The target is a HEPN domain-containing protein. Its binding site is a mostly helical surface with hydrophobic, polar and charged side chains, bordered by loops.

Target sequence: MRRDPKAEGLRWLEQAEADRKGGQLLLEGGSYHLACFIAQQVAEKALKAFLYAQGEEIVTGHSVEALCRWAAEYDLEFEALRPEVAPLDGHYLPARYPNSVPDSIPARIYNRAIAVEALRMADRVLELVRRKLREDI

The starting design was an 80-residue minibinder that met this site with two helices and the loop after the second.

Starting binder sequence: SDLSPEERERFERSRAFLVELSDHFAEALIRKGFDDEAEFRRINMNFILSYVADEGLPEAYTRRIIDERWEVVKERLAGE

All structures and outcomes here were predicted by computation, and none was measured in an experiment. Each variant was made from the best design so far and compared with it, and every substitution was in the binder.

## Variant 1: F25→S

F25→S, in the binder's first helix, gave a predicted loss. The phenylalanine had rested against target G22 and L26, and with serine the binder could not be placed reliably. Glycine has no side chain and leaves a shallow hollow on a helix, which a ring can cover. Serine was probably too small and polar to do that job.

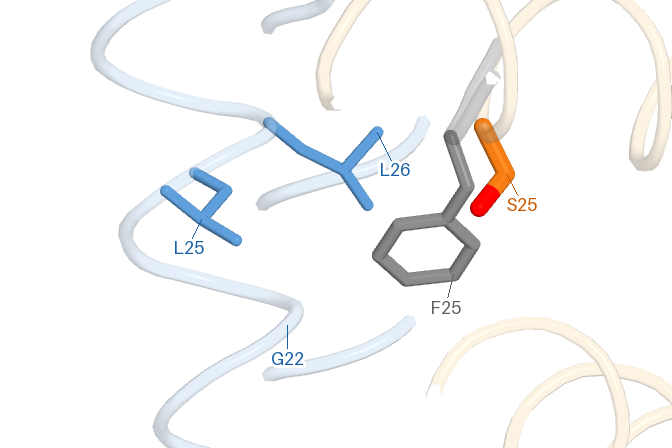
F25→S near target G22, L25 and L26, with the old side chain in gray, the new one in orange and target residues in blue. In every panel, a dashed line is a polar contact in that particular model; some don't hold up in repeat predictions, and the text doesn't count them.

## Variant 2: S50→N

In the second helix, S50→N made no appreciable difference to the prediction. Serine had sat against target K45, whereas asparagine formed a hydrogen bond to target Q15. One modest contact seems to have replaced another of similar value, and S50 stayed.

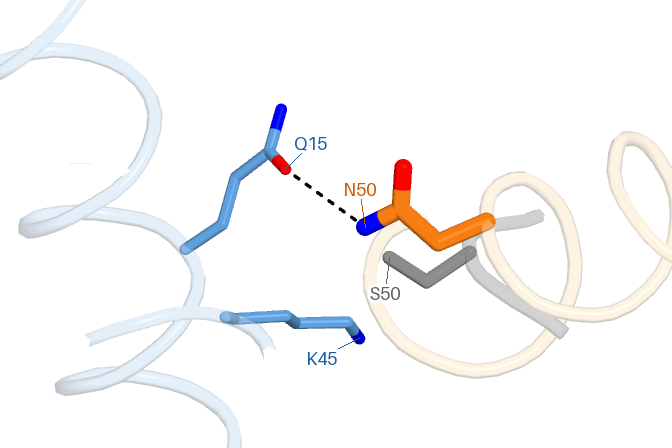
S50→N with target Q15 and K45.

## Variant 3: H24→R

H24→R, in the first helix, came out about even. Arginine kept the histidine's packing against target S31 and L34 but gave up its hydrogen bond to S31. Elsewhere, binder Y51 and D54 gained hydrogen bonds to target R96 and H62, respectively, and binder E20 reached target L34, while binder F17 left target A95. These changes may have offset each other, and histidine was retained.

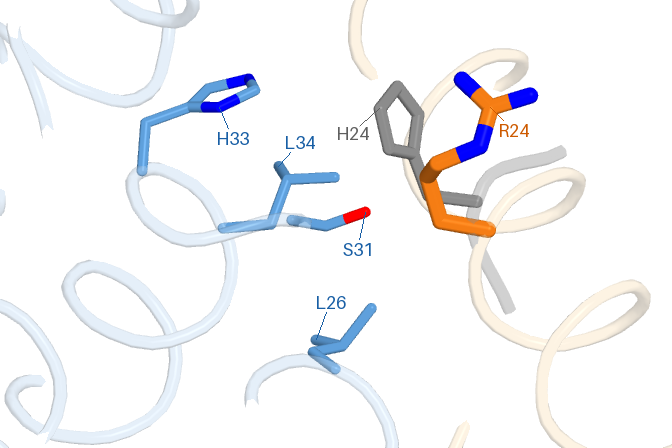
H24→R beside target L26, S31, H33 and L34.

## Variant 4: E55→R

Reversing a charge in the binder's loop with E55→R left the prediction essentially unchanged. Glutamate had packed against target R96 and formed a salt bridge with it. Arginine instead lay against target H62 and Y92 and hydrogen-bonded to both, while binder N46 and Y51 lost their packing on target Q15 and R96. The salt bridge was apparently replaceable, but arginine was not carried forward.

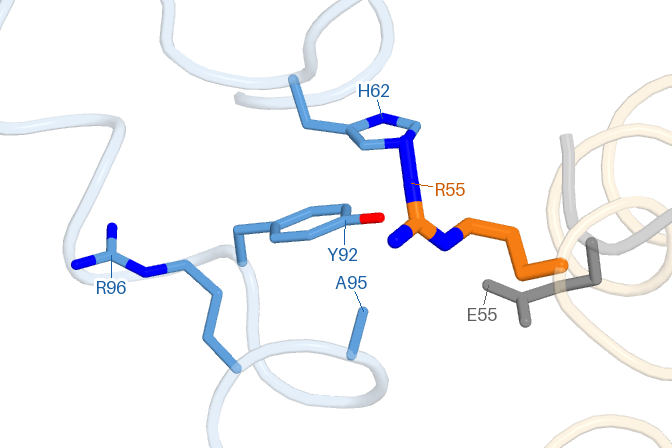
E55→R with target H62, Y92, A95 and R96.

## Variant 5: F25→R

A predicted loss followed from F25→R. The ring that had covered target G22 and L26 was gone, and no dependable binding arrangement emerged. Arginine is large and serine small, yet both fared worse, suggesting that this patch needed a flat, nonpolar surface more than bulk alone.

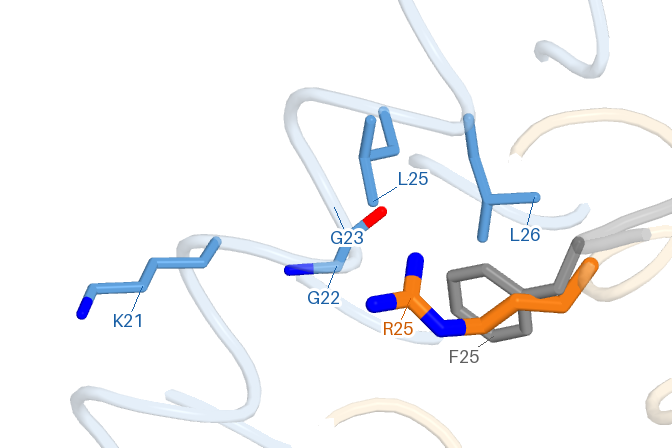
F25→R, with the variant laid onto the earlier design's pose, near target G22, L25 and L26.

## Variant 6: E20→W

E20→W, in the first helix, produced a predicted loss. Glutamate had hydrogen-bonded to target H33, and the tryptophan variant's position on the target was too uncertain to assign contacts. The bulky double ring may have been hard to accommodate, although no reliable structure showed this.

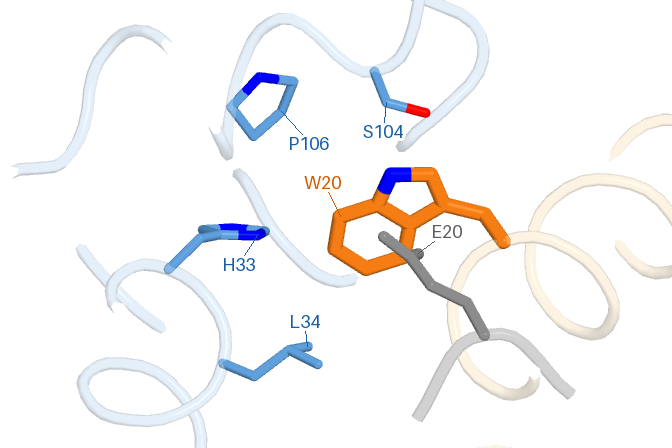
E20→W near target H33, L34, S104 and P106.

## Variant 7: D54→H

The loop substitution D54→H was neutral in the prediction. Aspartate had touched target H62 while sitting close to the like charge of target E44. Histidine removed that pairing, packed against target W12, K45 and H62, and hydrogen-bonded to target K48. Binder R31 also gained a hydrogen bond to the backbone of target G29.

However, target R96 lost its packing with binder Y51 and its salt bridge with binder E55, which may have cancelled any local benefit. The starting design remained the best so far.

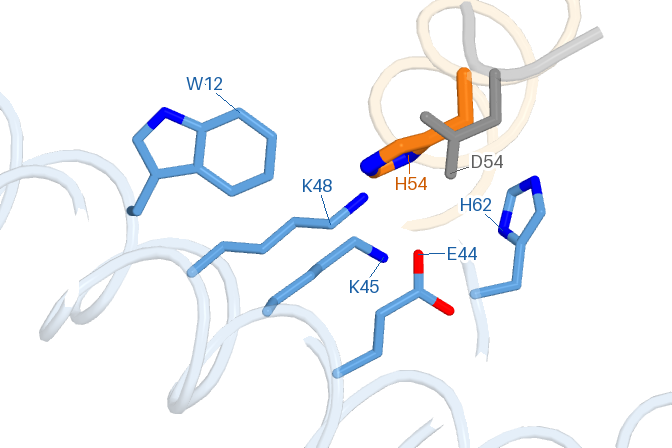
D54→H among target W12, E44, K45, K48 and H62.

## Variant 8: E55→F

E55→F brought a large predicted gain. Phenylalanine gave up the salt bridge to target R96 and packed against both A95 and R96 in that target loop. The binder shifted as well: its Y51 left target R96 and gained packing on target Q41, and its N46 stopped packing on target Q15.

A ring can lie against an alanine methyl group and the hydrocarbon part of an arginine, but the benefit may have come as much from the new seating as from the ring. This variant became the best design so far.

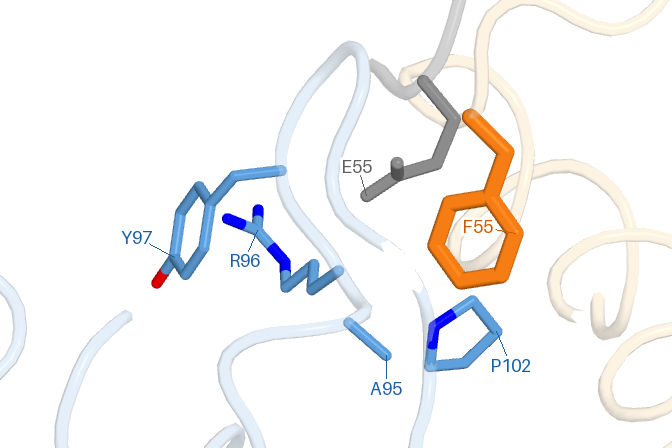
E55→F, with the old binder laid onto the new pose, near target A95, R96, Y97 and P102.

## Variant 9: E20→W

With F55 in place, E20→W led to a large predicted loss. Binder E20 had still been hydrogen-bonded to target H33, and replacing it again left no trustworthy model of the complex. A loss in two backgrounds suggested that tryptophan itself suited this position poorly.

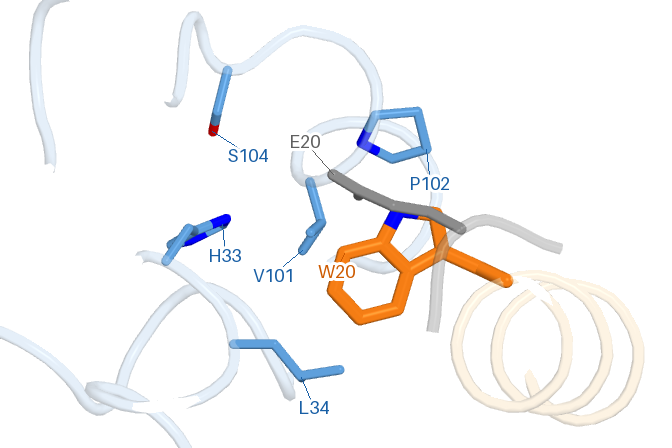
E20→W beside target H33, L34, V101, P102 and S104.

## Variant 10: S14→Q

S14→Q, in the first helix, caused a large predicted loss. Serine had only grazed target P102, and glutamine found no consistent partner. The binder moved, losing the hydrogen bonds from its E20 and H24 to target H33 and S31, along with the packing of its L21 on target L34.

New contacts from binder F17, F25 and K32 to target V101, L34 and E28 did not compensate. A residue with almost no contact can still matter, perhaps here because its small size let the helix settle.

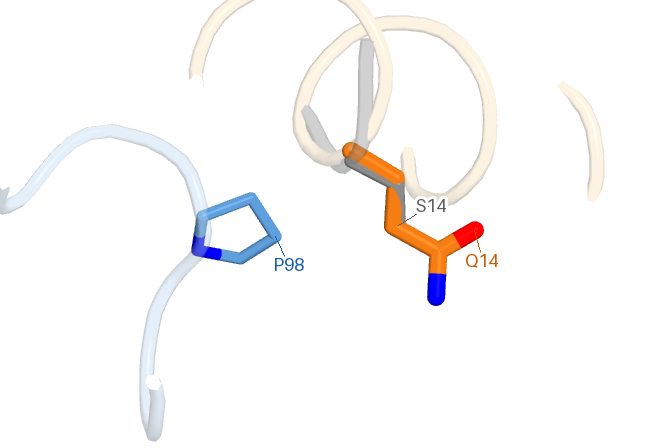
S14→Q, with the old binder laid onto the new pose, near target P98.

## Variant 11: F25→R and F55→Y

Together, F25→R and F55→Y resulted in a large predicted loss. Binder F25 had covered target G22, L25 and L26, and binder F55 had lain against target A95 and R96. The variant could not be positioned with any certainty. F25→R was the likelier cause, having already been harmful alone, so the pair said little about tyrosine at position 55.

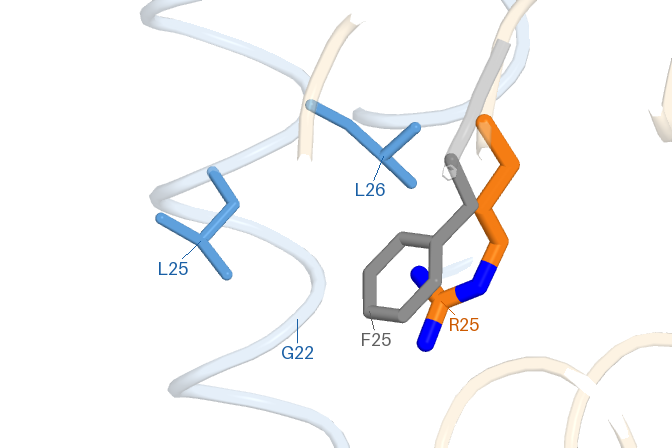
F25→R with target G22, L25 and L26.

## Variant 12: E20→Y and Y51→L

Combining E20→Y with Y51→L yielded a predicted gain. At binder position 20, tyrosine traded the hydrogen bond to target H33 for packing on target L34 and P102. At position 51, in the second helix, leucine kept the contacts with target F37, I38 and Q41 but lost the packing and hydrogen bond with target D19. Binder R13 also reached target Y97, and binder R10 settled against target R96 despite their like charges.

Added nonpolar contact could explain the result, but neither substitution was tested alone, so neither could take the credit. Both were carried forward.

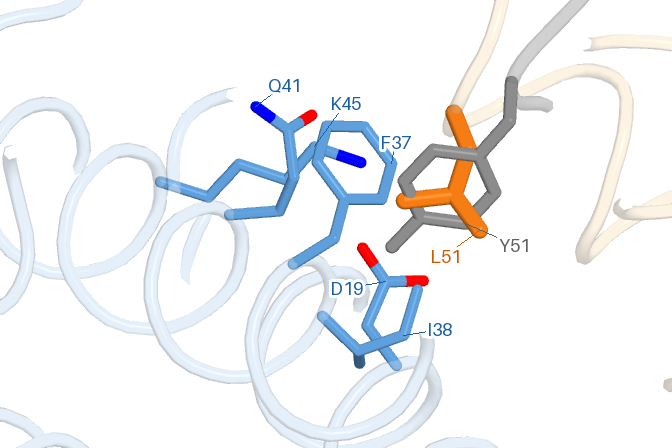
Y51→L among target D19, F37, I38, Q41 and K45.

## Variant 13: R13→K

The prediction held steady with R13→K, in the first helix. Arginine had lain against target Y97 and P98. Lysine packed on target P98 and V101 and donated a hydrogen bond to the P98 backbone. Either long, positively charged side chain seemed able to follow this target loop, and arginine stayed.

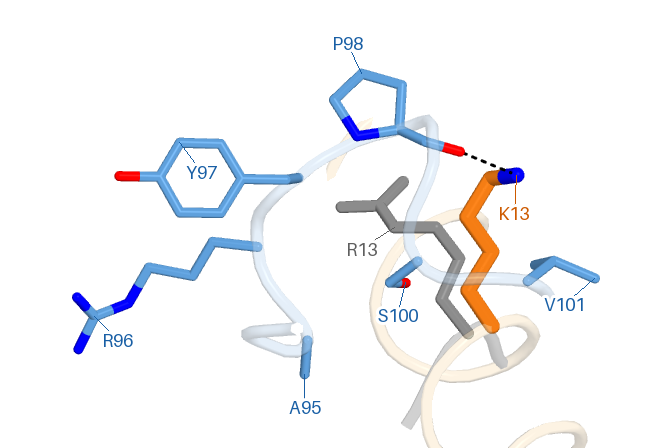
R13→K near target Y97, P98 and V101.

## Variant 14: L51→M

L51→M gave neither a predicted gain nor a loss. Methionine kept leucine's contacts with target I38 and Q41 and exchanged target F37 for D19. Binder R10 moved away from target R96, and binder F55 lost its contact with target A95. A more flexible nonpolar side chain appeared to offer no advantage, so it was not kept.

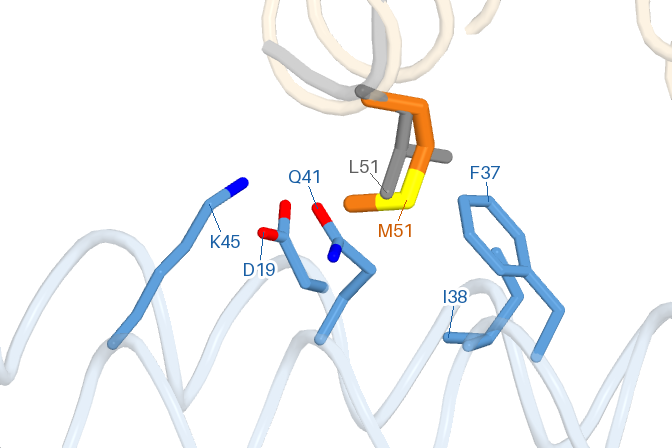
L51→M with target D19, F37, I38, Q41 and K45.

## Variant 15: R13→M

Removing a charge with R13→M had little predicted effect. Methionine stayed on target P98 and touched target V101 in place of Y97, and the like charges of binder R10 and target R96 were no longer close. Taken with the lysine result, this suggested that position 13 needed no positive charge to lie along the loop. R13 was retained.

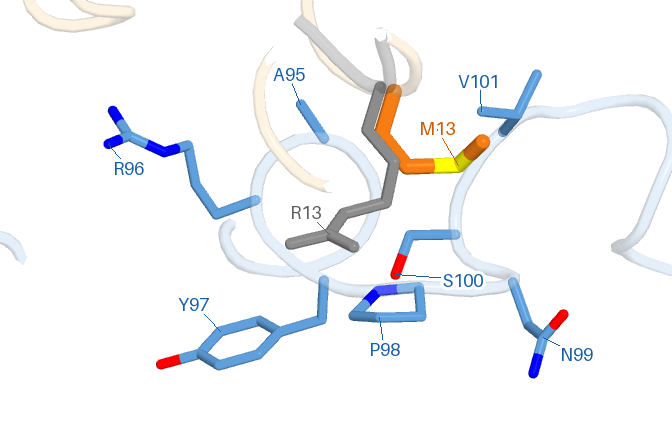
R13→M beside target R96, Y97, P98 and V101.

## Variant 16: F17→Q

A large predicted loss came with F17→Q, in the first helix. Phenylalanine had packed against target L34 and F37, whereas glutamine only brushed target L93, P94, A95, Y97 and V101. Binder H24 also lost its hydrogen bond and packing with target S31, and binder R10 came off target R96. A polar amide was probably a poor replacement for a ring on this hydrophobic patch, with effects that spread along the helix.

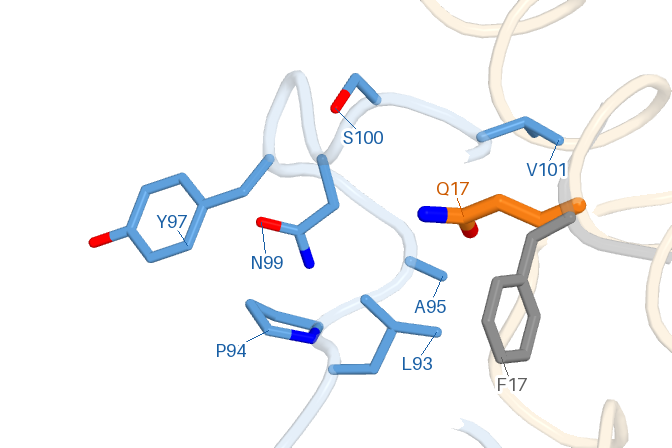
F17→Q near target L93, P94, A95, Y97 and V101.

## Variant 17: L51→N

L51→N delivered a predicted gain. Asparagine gave up leucine's contact with target F37, kept those with target I38 and Q41, and added hydrogen bonds to target D19 and K45. Binder L29 and D54 gained packing on target L25 and H62, while binder R13 left target Y97.

An amide can donate a hydrogen bond to aspartate and accept one from lysine, which neither the leucine nor the methionine had done. That match to the polar border of the hydrophobic patch plausibly explained the gain. This variant became the best design so far.

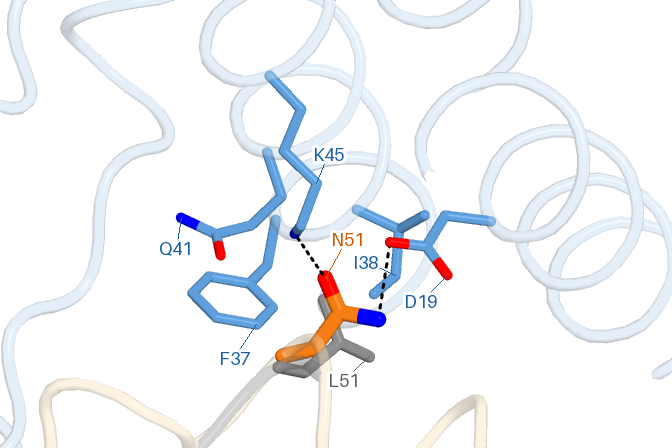
L51→N among target D19, F37, I38, Q41 and K45.

## Variant 18: F55→Q

F55→Q was about level in the prediction. By this stage the phenylalanine packed only on target A95, and glutamine did the same. An aromatic ring was therefore apparently unnecessary in this background. The earlier gain from E55→F may have owed more to the binder's shift, or later substitutions may have made the ring less important. F55 stayed.

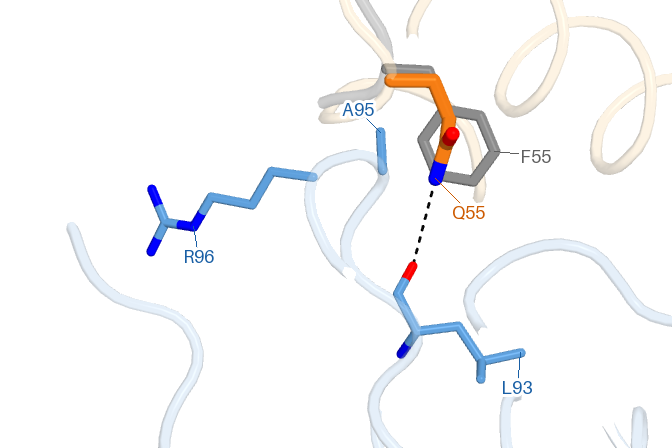
F55→Q with target L93, A95 and R96.

## Variant 19: R10→W

R10→W, in the first helix, left the predicted outcome much the same. Arginine had no persistent target contact in this design. Tryptophan reached target A95, but binder L29 and K32 both lost their packing on target L25. Contact gained at one end of the helix may have been paid for at the other, and the substitution was not kept.

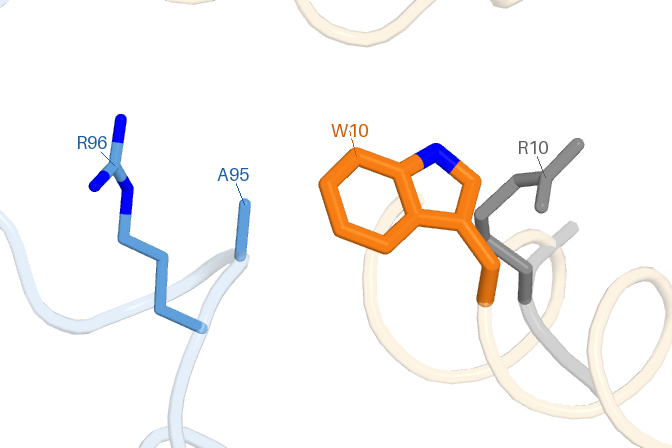
R10→W near target A95 and R96.

## What this target wants from a binder

The best design overall was variant 17, which carried E20→Y, Y51→N and E55→F relative to the start. It represented a large predicted gain over the starting design, and its interface was modelled with confidence.

Final binder sequence: SDLSPEERERFERSRAFLVYLSDHFAEALIRKGFDDEAEFRRINMNFILSNVADFGLPEAYTRRIIDERWEVVKERLAGE

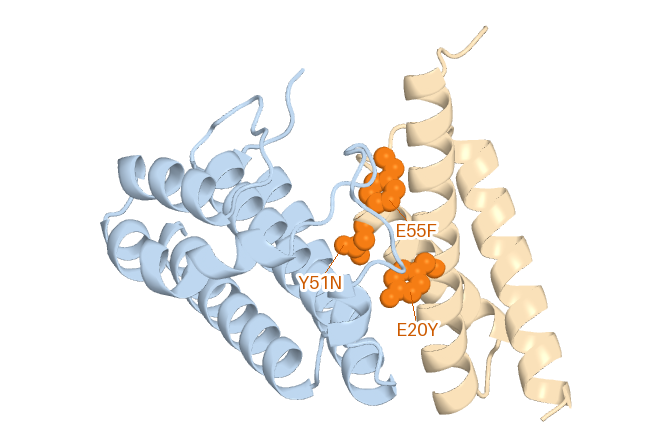
The whole final complex, with the target in pale blue, the binder in pale orange and the side chains that differ from the start as orange spheres.

The predictions favored a hydrophobic face on the binder's first helix, anchored by two aromatic rings. In the final design, binder F17 packed on target L34, F37, L93 and P102, and binder F25 covered target G22, L25 and L26. Binder Y20 lay against target L34 and P102, although its contribution was never isolated. Binder L21 and, from the second helix, F47 extended this nonpolar surface, but neither was varied.

At the border of that surface, the predictions favored compact polar side chains. Asparagine at binder position 51 hydrogen-bonded to target D19 and K45 and outranked leucine, and binder S50 beside it bonded to target Q15, D19 and K45. At binder position 55, an uncharged side chain against target A95 was favored: phenylalanine ranked far above glutamate, and glutamine later did about as well. Binder positions 10, 13, 24, 50 and 54 tolerated the replacements tried, without predicted benefit.

The changes to avoid, according to the predictions, were polar or charged replacements for binder F17 or F25, tryptophan at position 20, and glutamine in place of the small serine at position 14.